User: The target is an Lrp/AsnC family transcriptional regulator from a candidate division WOR-3 bacterium.

Target sequence: MKKTAFVLINCLPGKTKQVLHKLQQIPNVEYAEMVLGPYDIIAIVQTNEIETIAVIVDEKIRTIDGVEETITCVAISKEDISGLIF

Starting minibinder: MSRKRRKKIVIVRYDDGEIAVVILHNGREENLSVVEQIRRALRVFEYMVKRHESRLKNDPDLSDEEKRRLRRMIKMLKRMIKFFKEYLEENQ

Predicted starting complex, target first:
Amino acid sequence: MKKTAFVLINCLPGKTKQVLHKLQQIPNVEYAEMVLGPYDIIAIVQTNEIETIAVIVDEKIRTIDGVEETITCVAISKEDISGLIF
Amino acid sequence: MSRKRRKKIVIVRYDDGEIAVVILHNGREENLSVVEQIRRALRVFEYMVKRHESRLKNDPDLSDEEKRRLRRMIKMLKRMIKFFKEYLEENQ
């Protein structure tokens, strides 16, 4: 089952459109758009493994020129990590 | 070198067996608490839901595939919103 994460991204001034364009070129980034509010961009990352989400964020997203900060929000079923919670 | 990446993992639980995990990557951890980060994320998710629900109702140019993607995204966003609101209630 694929894992889905929402990655919220803030960009340096004037960099948002170029960051968005680069995000859309990354495999596993299924969707990205500019948003209003305390973040500039939301990206949706889908992978087969939760660890791959962290690699994509650290190696592919945060390395884009103009990315200032990110927050990654992922929801998974209890079956995936229920033993770690309880 | 003077700016180190900070990575913090927060597990946000939901009682009916679904689990949200938040991974924070910012360089100014002292300026933003986990609660503040979740409030910021919540505002974005609520904006996204409203915007995309409006698109489903009002945009005649959406393909069936785009509509299916928007519906899935809205469902996932609403689940994340619920997790974050519950977390904020417990941690306020």

Expert: All structures and binding effects here are model predictions, with no assay behind them.

User: What does R5K/L24I/R40I do to the binder?

Expert: Predicted affinity decreases sharply, and the variant has no reliable placement on the target. In the parent sequence, Arg5 lies near target Arg62, Leu24 rests on target Ile71, and Arg40 hydrogen-bonds to target Pro38's backbone and pairs with target Glu69. Isoleucine can make neither of those polar links, which may contribute.

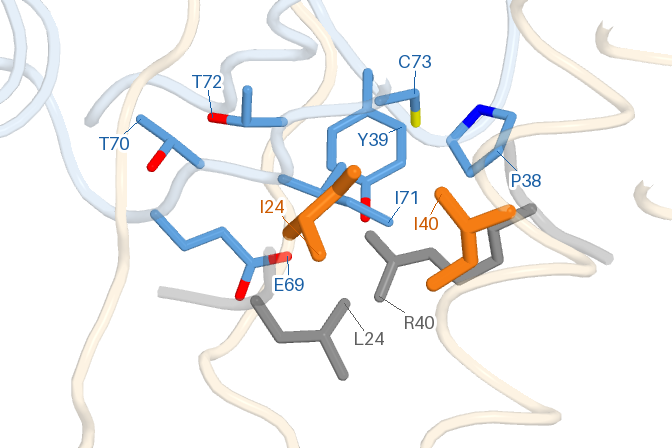
R40I and L24I, overlaid on the earlier pose near target Pro38, Tyr39, Glu69 and Ile71, with old side chains gray, new ones orange and target residues blue. Throughout, dashed lines are the polar contacts of just the one model drawn; the discussion ignores those that don't recur across predictions.

User: And R5D/R40I/F45I?

Expert: This is predicted to bind far more weakly, again without a dependable pose. Besides Arg40, it gives up helical Phe45, whose ring lies against target Phe6, Leu8, Ile42 and Cys73. Isoleucine may be too small for that hydrophobic patch.

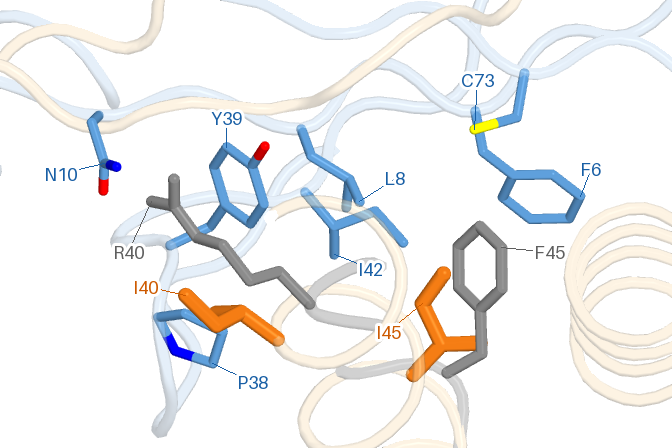
F45I and R40I, overlaid on the earlier pose near target Phe6, Leu8, Pro38 and Ile42.

User: What about G27K/Y47R/M48Q?

Expert: Predicted affinity increases, so this becomes the parent sequence. Loop residue Lys27 reaches target Glu68, where glycine had no steady contact. In the first helix, Arg47 keeps tyrosine's contact with target Leu36 but not Val35, while Gln48 stays on target Val35 and Ile42 and leaves Glu33. Added positive charge may suit this acidic surface, though no change is isolated.

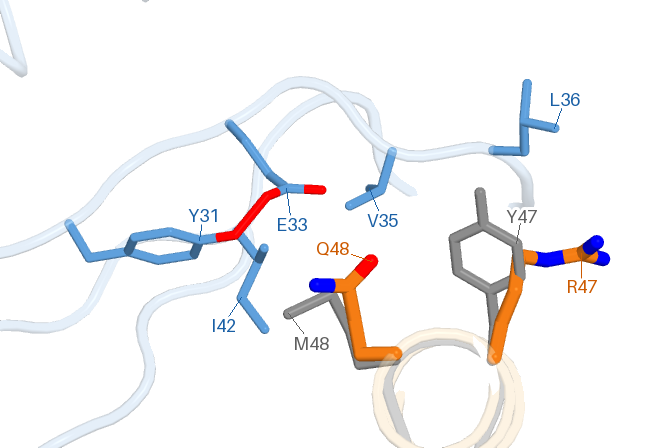
M48Q and Y47R near target Glu33, Val35, Leu36 and Ile42.

User: How does A20Y/E30Q fare?

Expert: It is predicted to bind more weakly. On the binder's second strand, Tyr20 packs against target Ala75, which alanine only grazed, and Gln30 removes a negative charge near target Glu69. Both look helpful, so the lost contact between binder Ile11 and target Ile81 may matter.

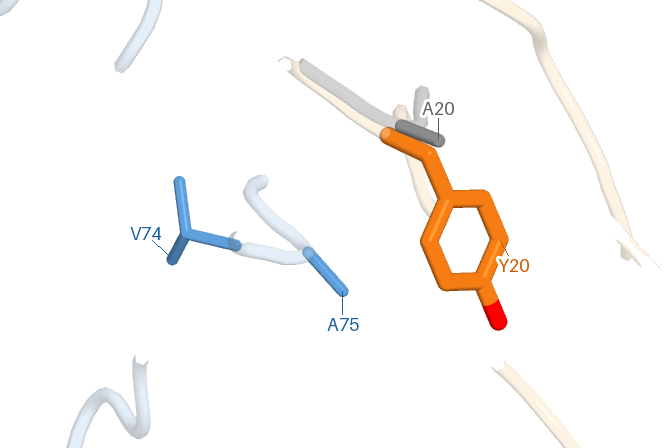
A20Y beside target Val74 and Ala75.

User: What happens with F45L/L77M/F83A?

Expert: Predicted affinity decreases greatly. Leu45 only brushes target Ile42, abandoning the patch phenylalanine covered. In the second helix, Met77 still meets target Phe6, but Ala83 loses target Ala75. Removing two rings probably leaves the hydrophobic interface underfilled.

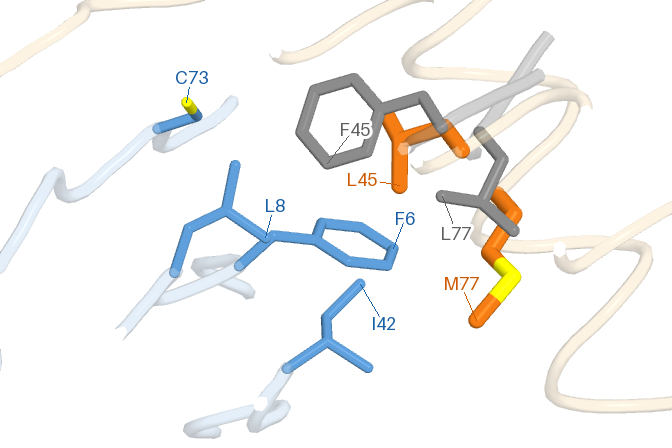
F45L and L77M near target Phe6, Leu8, Ile42 and Cys73.

User: And E18R/A20L?

Expert: The design is predicted to bind much more tightly and becomes the parent sequence. Glu18 packed on target Ile76, whereas Arg18 only skims target Ile76, Ser77 and Lys78; Leu20, like alanine, hardly meets target Val74. These light contacts don't explain the gain. Elsewhere, binder Ile19 gains packing on target Ile76 and binder Lys27 a backbone hydrogen bond to target Glu69, though some other contacts go.

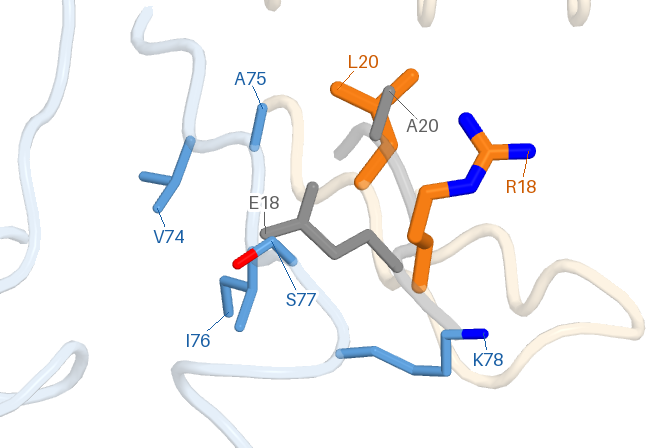
E18R and A20L along target Val74 to Lys78.

User: What does H25Q/N26D/K27R do?

Expert: Predicted affinity decreases steeply. Gln25, on the second strand, keeps histidine's hydrogen bond to target Asp58 but loses its side-chain bond to target Thr70. Asp26 puts negative charge beside target Glu69, and Arg27 gains a salt bridge to target Glu68 while losing the backbone bond to Glu69. Repulsion and lost bonds plausibly outweigh the new bridge.

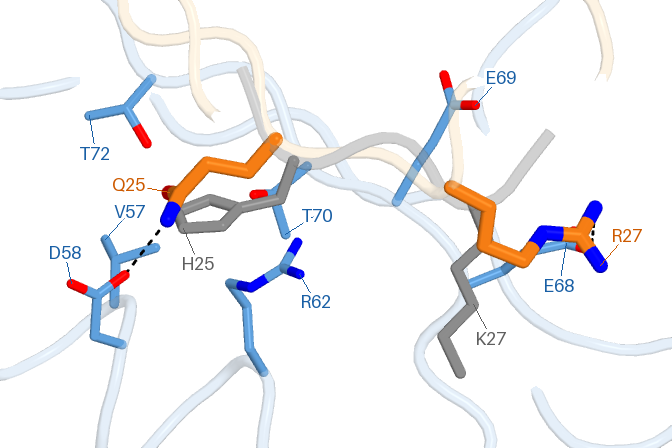
H25Q and K27R near target Asp58, Arg62, Glu68 and Thr70.

User: How about I19L/H25E/R43E?

Expert: Binding is predicted to be much weaker. Glu25 pairs with target Arg62 but faces like-charged target Asp58 and loses histidine's hydrogen bonds. Leu19 keeps its backbone bond to target Ile76 but loses packing on target Ile76 and Ile81. Glu43 newly touches target Pro38.

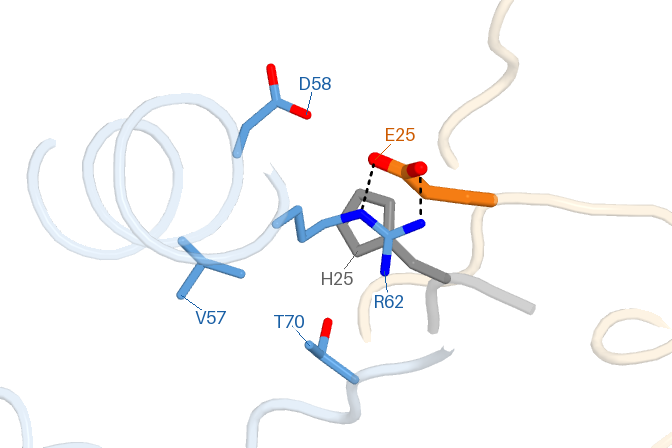
H25E among target Asp58, Arg62 and Thr70.

User: And I19L/H25E alone?

Expert: Predicted affinity still decreases sharply, so the loss doesn't require R43E. Here Leu19 retains isoleucine's contacts and Glu25 keeps the backbone bond to target Thr70. That points to an acid beside target Asp58 as the likelier problem.

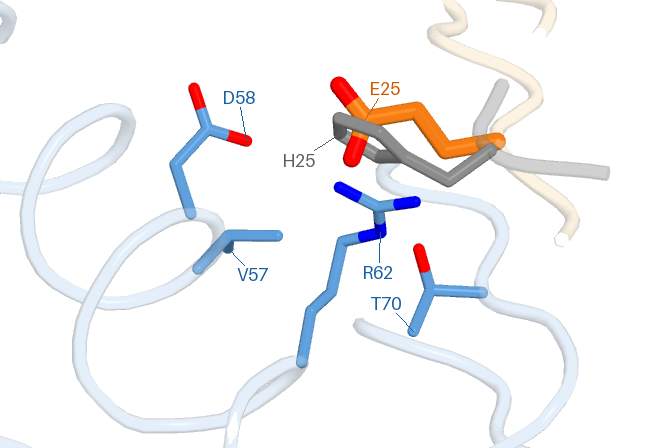
H25E beside target Val57, Asp58, Arg62 and Thr70.

User: What comes of R18Y/R28L?

Expert: It is predicted to bind far more weakly. Tyr18 packs on target Ile76 more than arginine did, while Leu28 loses a faint loop contact with target Glu69. Binder Ile19 and Phe83 slip off target Ile76 and Ala75, respectively, so the new packing may cost contacts nearby.

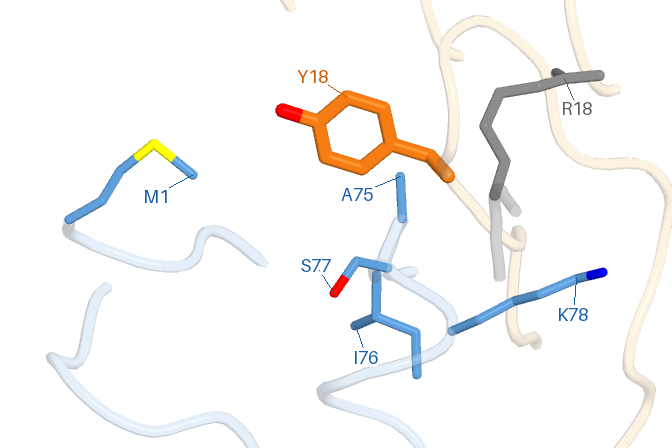
R18Y near target Ala75, Ile76, Ser77 and Lys78.

User: And R18I/R28H?

Expert: A large decrease in affinity is predicted. Ile18 settles on target Ala75, His28 has no steady partner, and binder Ile19 and Phe83 lose the same contacts. Both this step and the previous one remove two arginines, so charge could also matter.

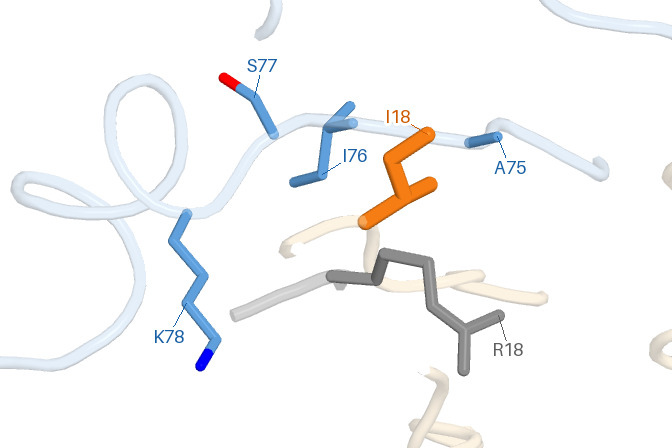
R18I beside target Ala75 and Ile76.

User: What about I19L/H25E/M73W?

Expert: This variant is predicted to bind much more weakly. Trp73, in the second helix, keeps methionine's contacts with target Tyr31 and Ile44 and adds target Glu30. However, Glu25 again faces target Asp58, and Leu19 stops packing on target Ile76. Tryptophan's own effect remains unclear.

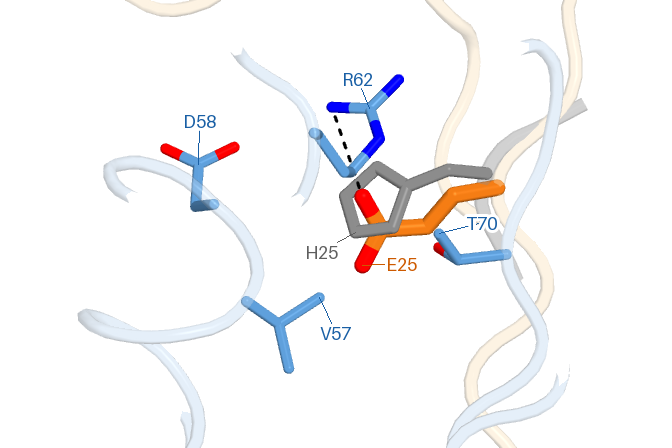
H25E near target Asp58, Arg62 and Thr70.

User: How does L24R/E30K/M76E do?

Expert: Predicted affinity decreases greatly. Arg24 loses leucine's packing on target Ile71, and position 30 still has no steady contact. Glu76 replaces methionine against target Phe6. Placing charges on two hydrophobic spots is probably costly, since charged groups prefer water.

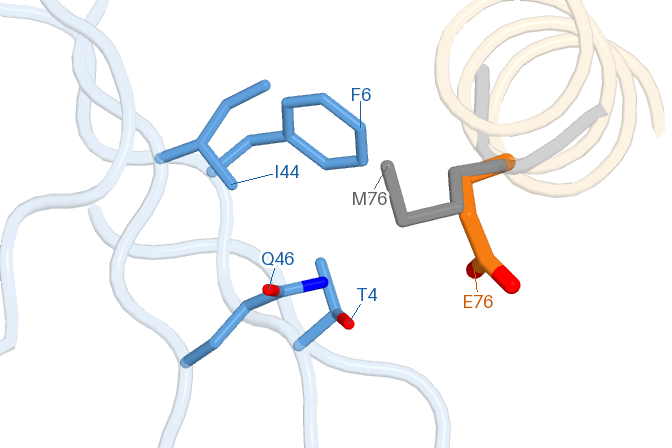
M76E near target Thr4, Phe6, Ile44 and Gln46.

User: And R18K/I19D?

Expert: Much weaker binding is predicted. Lys18 keeps the positive charge and packs on target Ile76. Asp19 retains the backbone bond to that residue and touches target Ile81, but no longer packs on Ile76. An acid likely suits these isoleucines poorly.

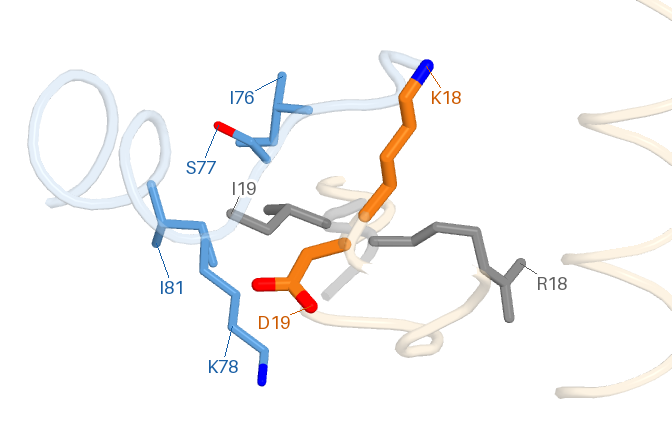
I19D and R18K near target Ile76, Lys78 and Ile81.

User: What does R18L/R47H give?

Expert: Predicted affinity decreases by a wide margin. Leu18 only grazes target Ile76. In the parent sequence, Arg47 now hydrogen-bonds to target Leu36's backbone; the shorter histidine scarcely reaches it. That lost bond may contribute, as may losing Arg18.

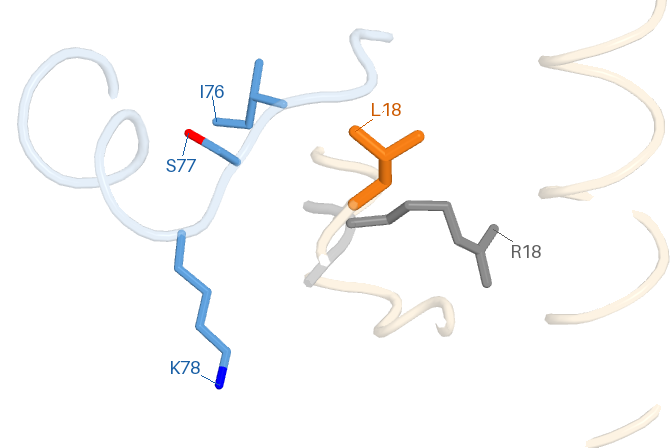
R18L beside target Ile76, Ser77 and Lys78.

User: And I19L/H25E/H52F?

Expert: It is predicted to bind far more weakly. Phe52, in the first helix, packs on target Tyr31 and Ile44, where histidine made little contact. But Leu19 shifts toward target Lys78, and Glu25 remains beside target Asp58. The added ring doesn't rescue that pair of changes.

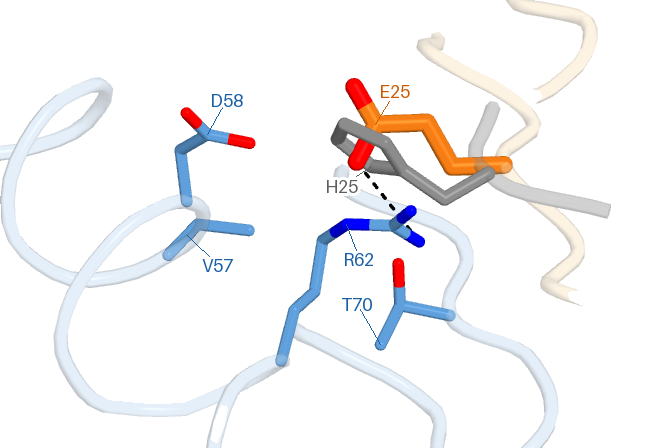
H25E with target Val57, Asp58, Arg62 and Thr70.

User: What happens with K7A/L24D?

Expert: Predicted affinity decreases sharply. Ala7 removes the first strand's salt bridge to target Asp58, and Asp24 gives up packing on target Ile71. Binder His25 also loses its bond to Asp58, so both a polar and a hydrophobic anchor appear to suffer.

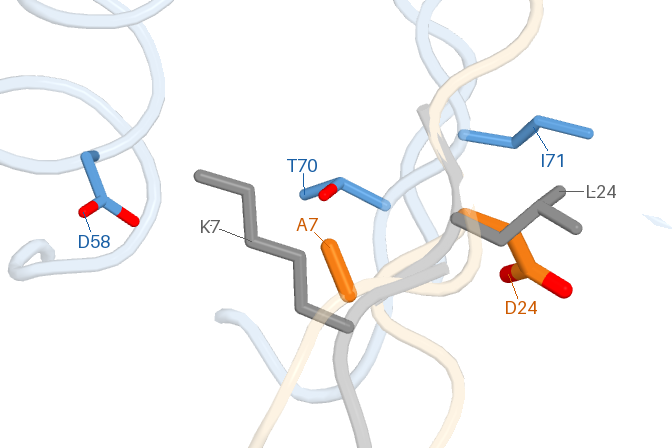
L24D and K7A near target Asp58, Thr70 and Ile71.

User: Which design is best overall?

Expert: The one carrying G27K/Y47R/M48Q and E18R/A20L, predicted to bind much more tightly than the start, with a confidently modelled interface.

Final sequence: MSRKRRKKIVIVRYDDGRILVVILHNKREENLSVVEQIRRALRVFERQVKRHESRLKNDPDLSDEEKRRLRRMIKMLKRMIKFFKEYLEENQ

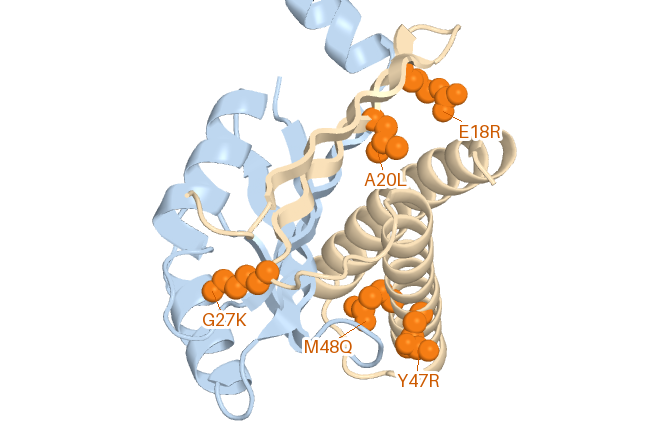
The final complex, with the target pale blue, the binder pale orange and changed side chains as orange spheres.

User: What does this target want from a binder?

Expert: The predictions favor a strand whose backbone, at binder positions 19, 21, 23 and 25, pairs with target Ile76, Val74, Thr72 and Thr70. Hydrophobic side chains support it: binder Ile19 on target Ile76 and Ile81, and binder Val22 and Leu24 on target Ile71. From the helices, they favor bulky nonpolar residues, with binder Phe45, Met76, Leu77, Met80, Phe83 and Phe84 covering the surface around target Phe6, Cys73 and Ala75.

At the edges, they favor hydrogen-bond donors and positive charge: binder Lys7 and His25 at target Asp58, binder Lys27 by target Glu68, binder Arg47 at target Leu36, and binder Arg51 at target Glu33. Binder Arg18 and Leu20 are worth keeping, although their contacts don't show why.

Since every step combines changes, individual preferences are inferences. The predictions argue against acids beside target Asp58 or Glu69, charges at binder positions 19, 24 and 76, and shrinking binder Phe45.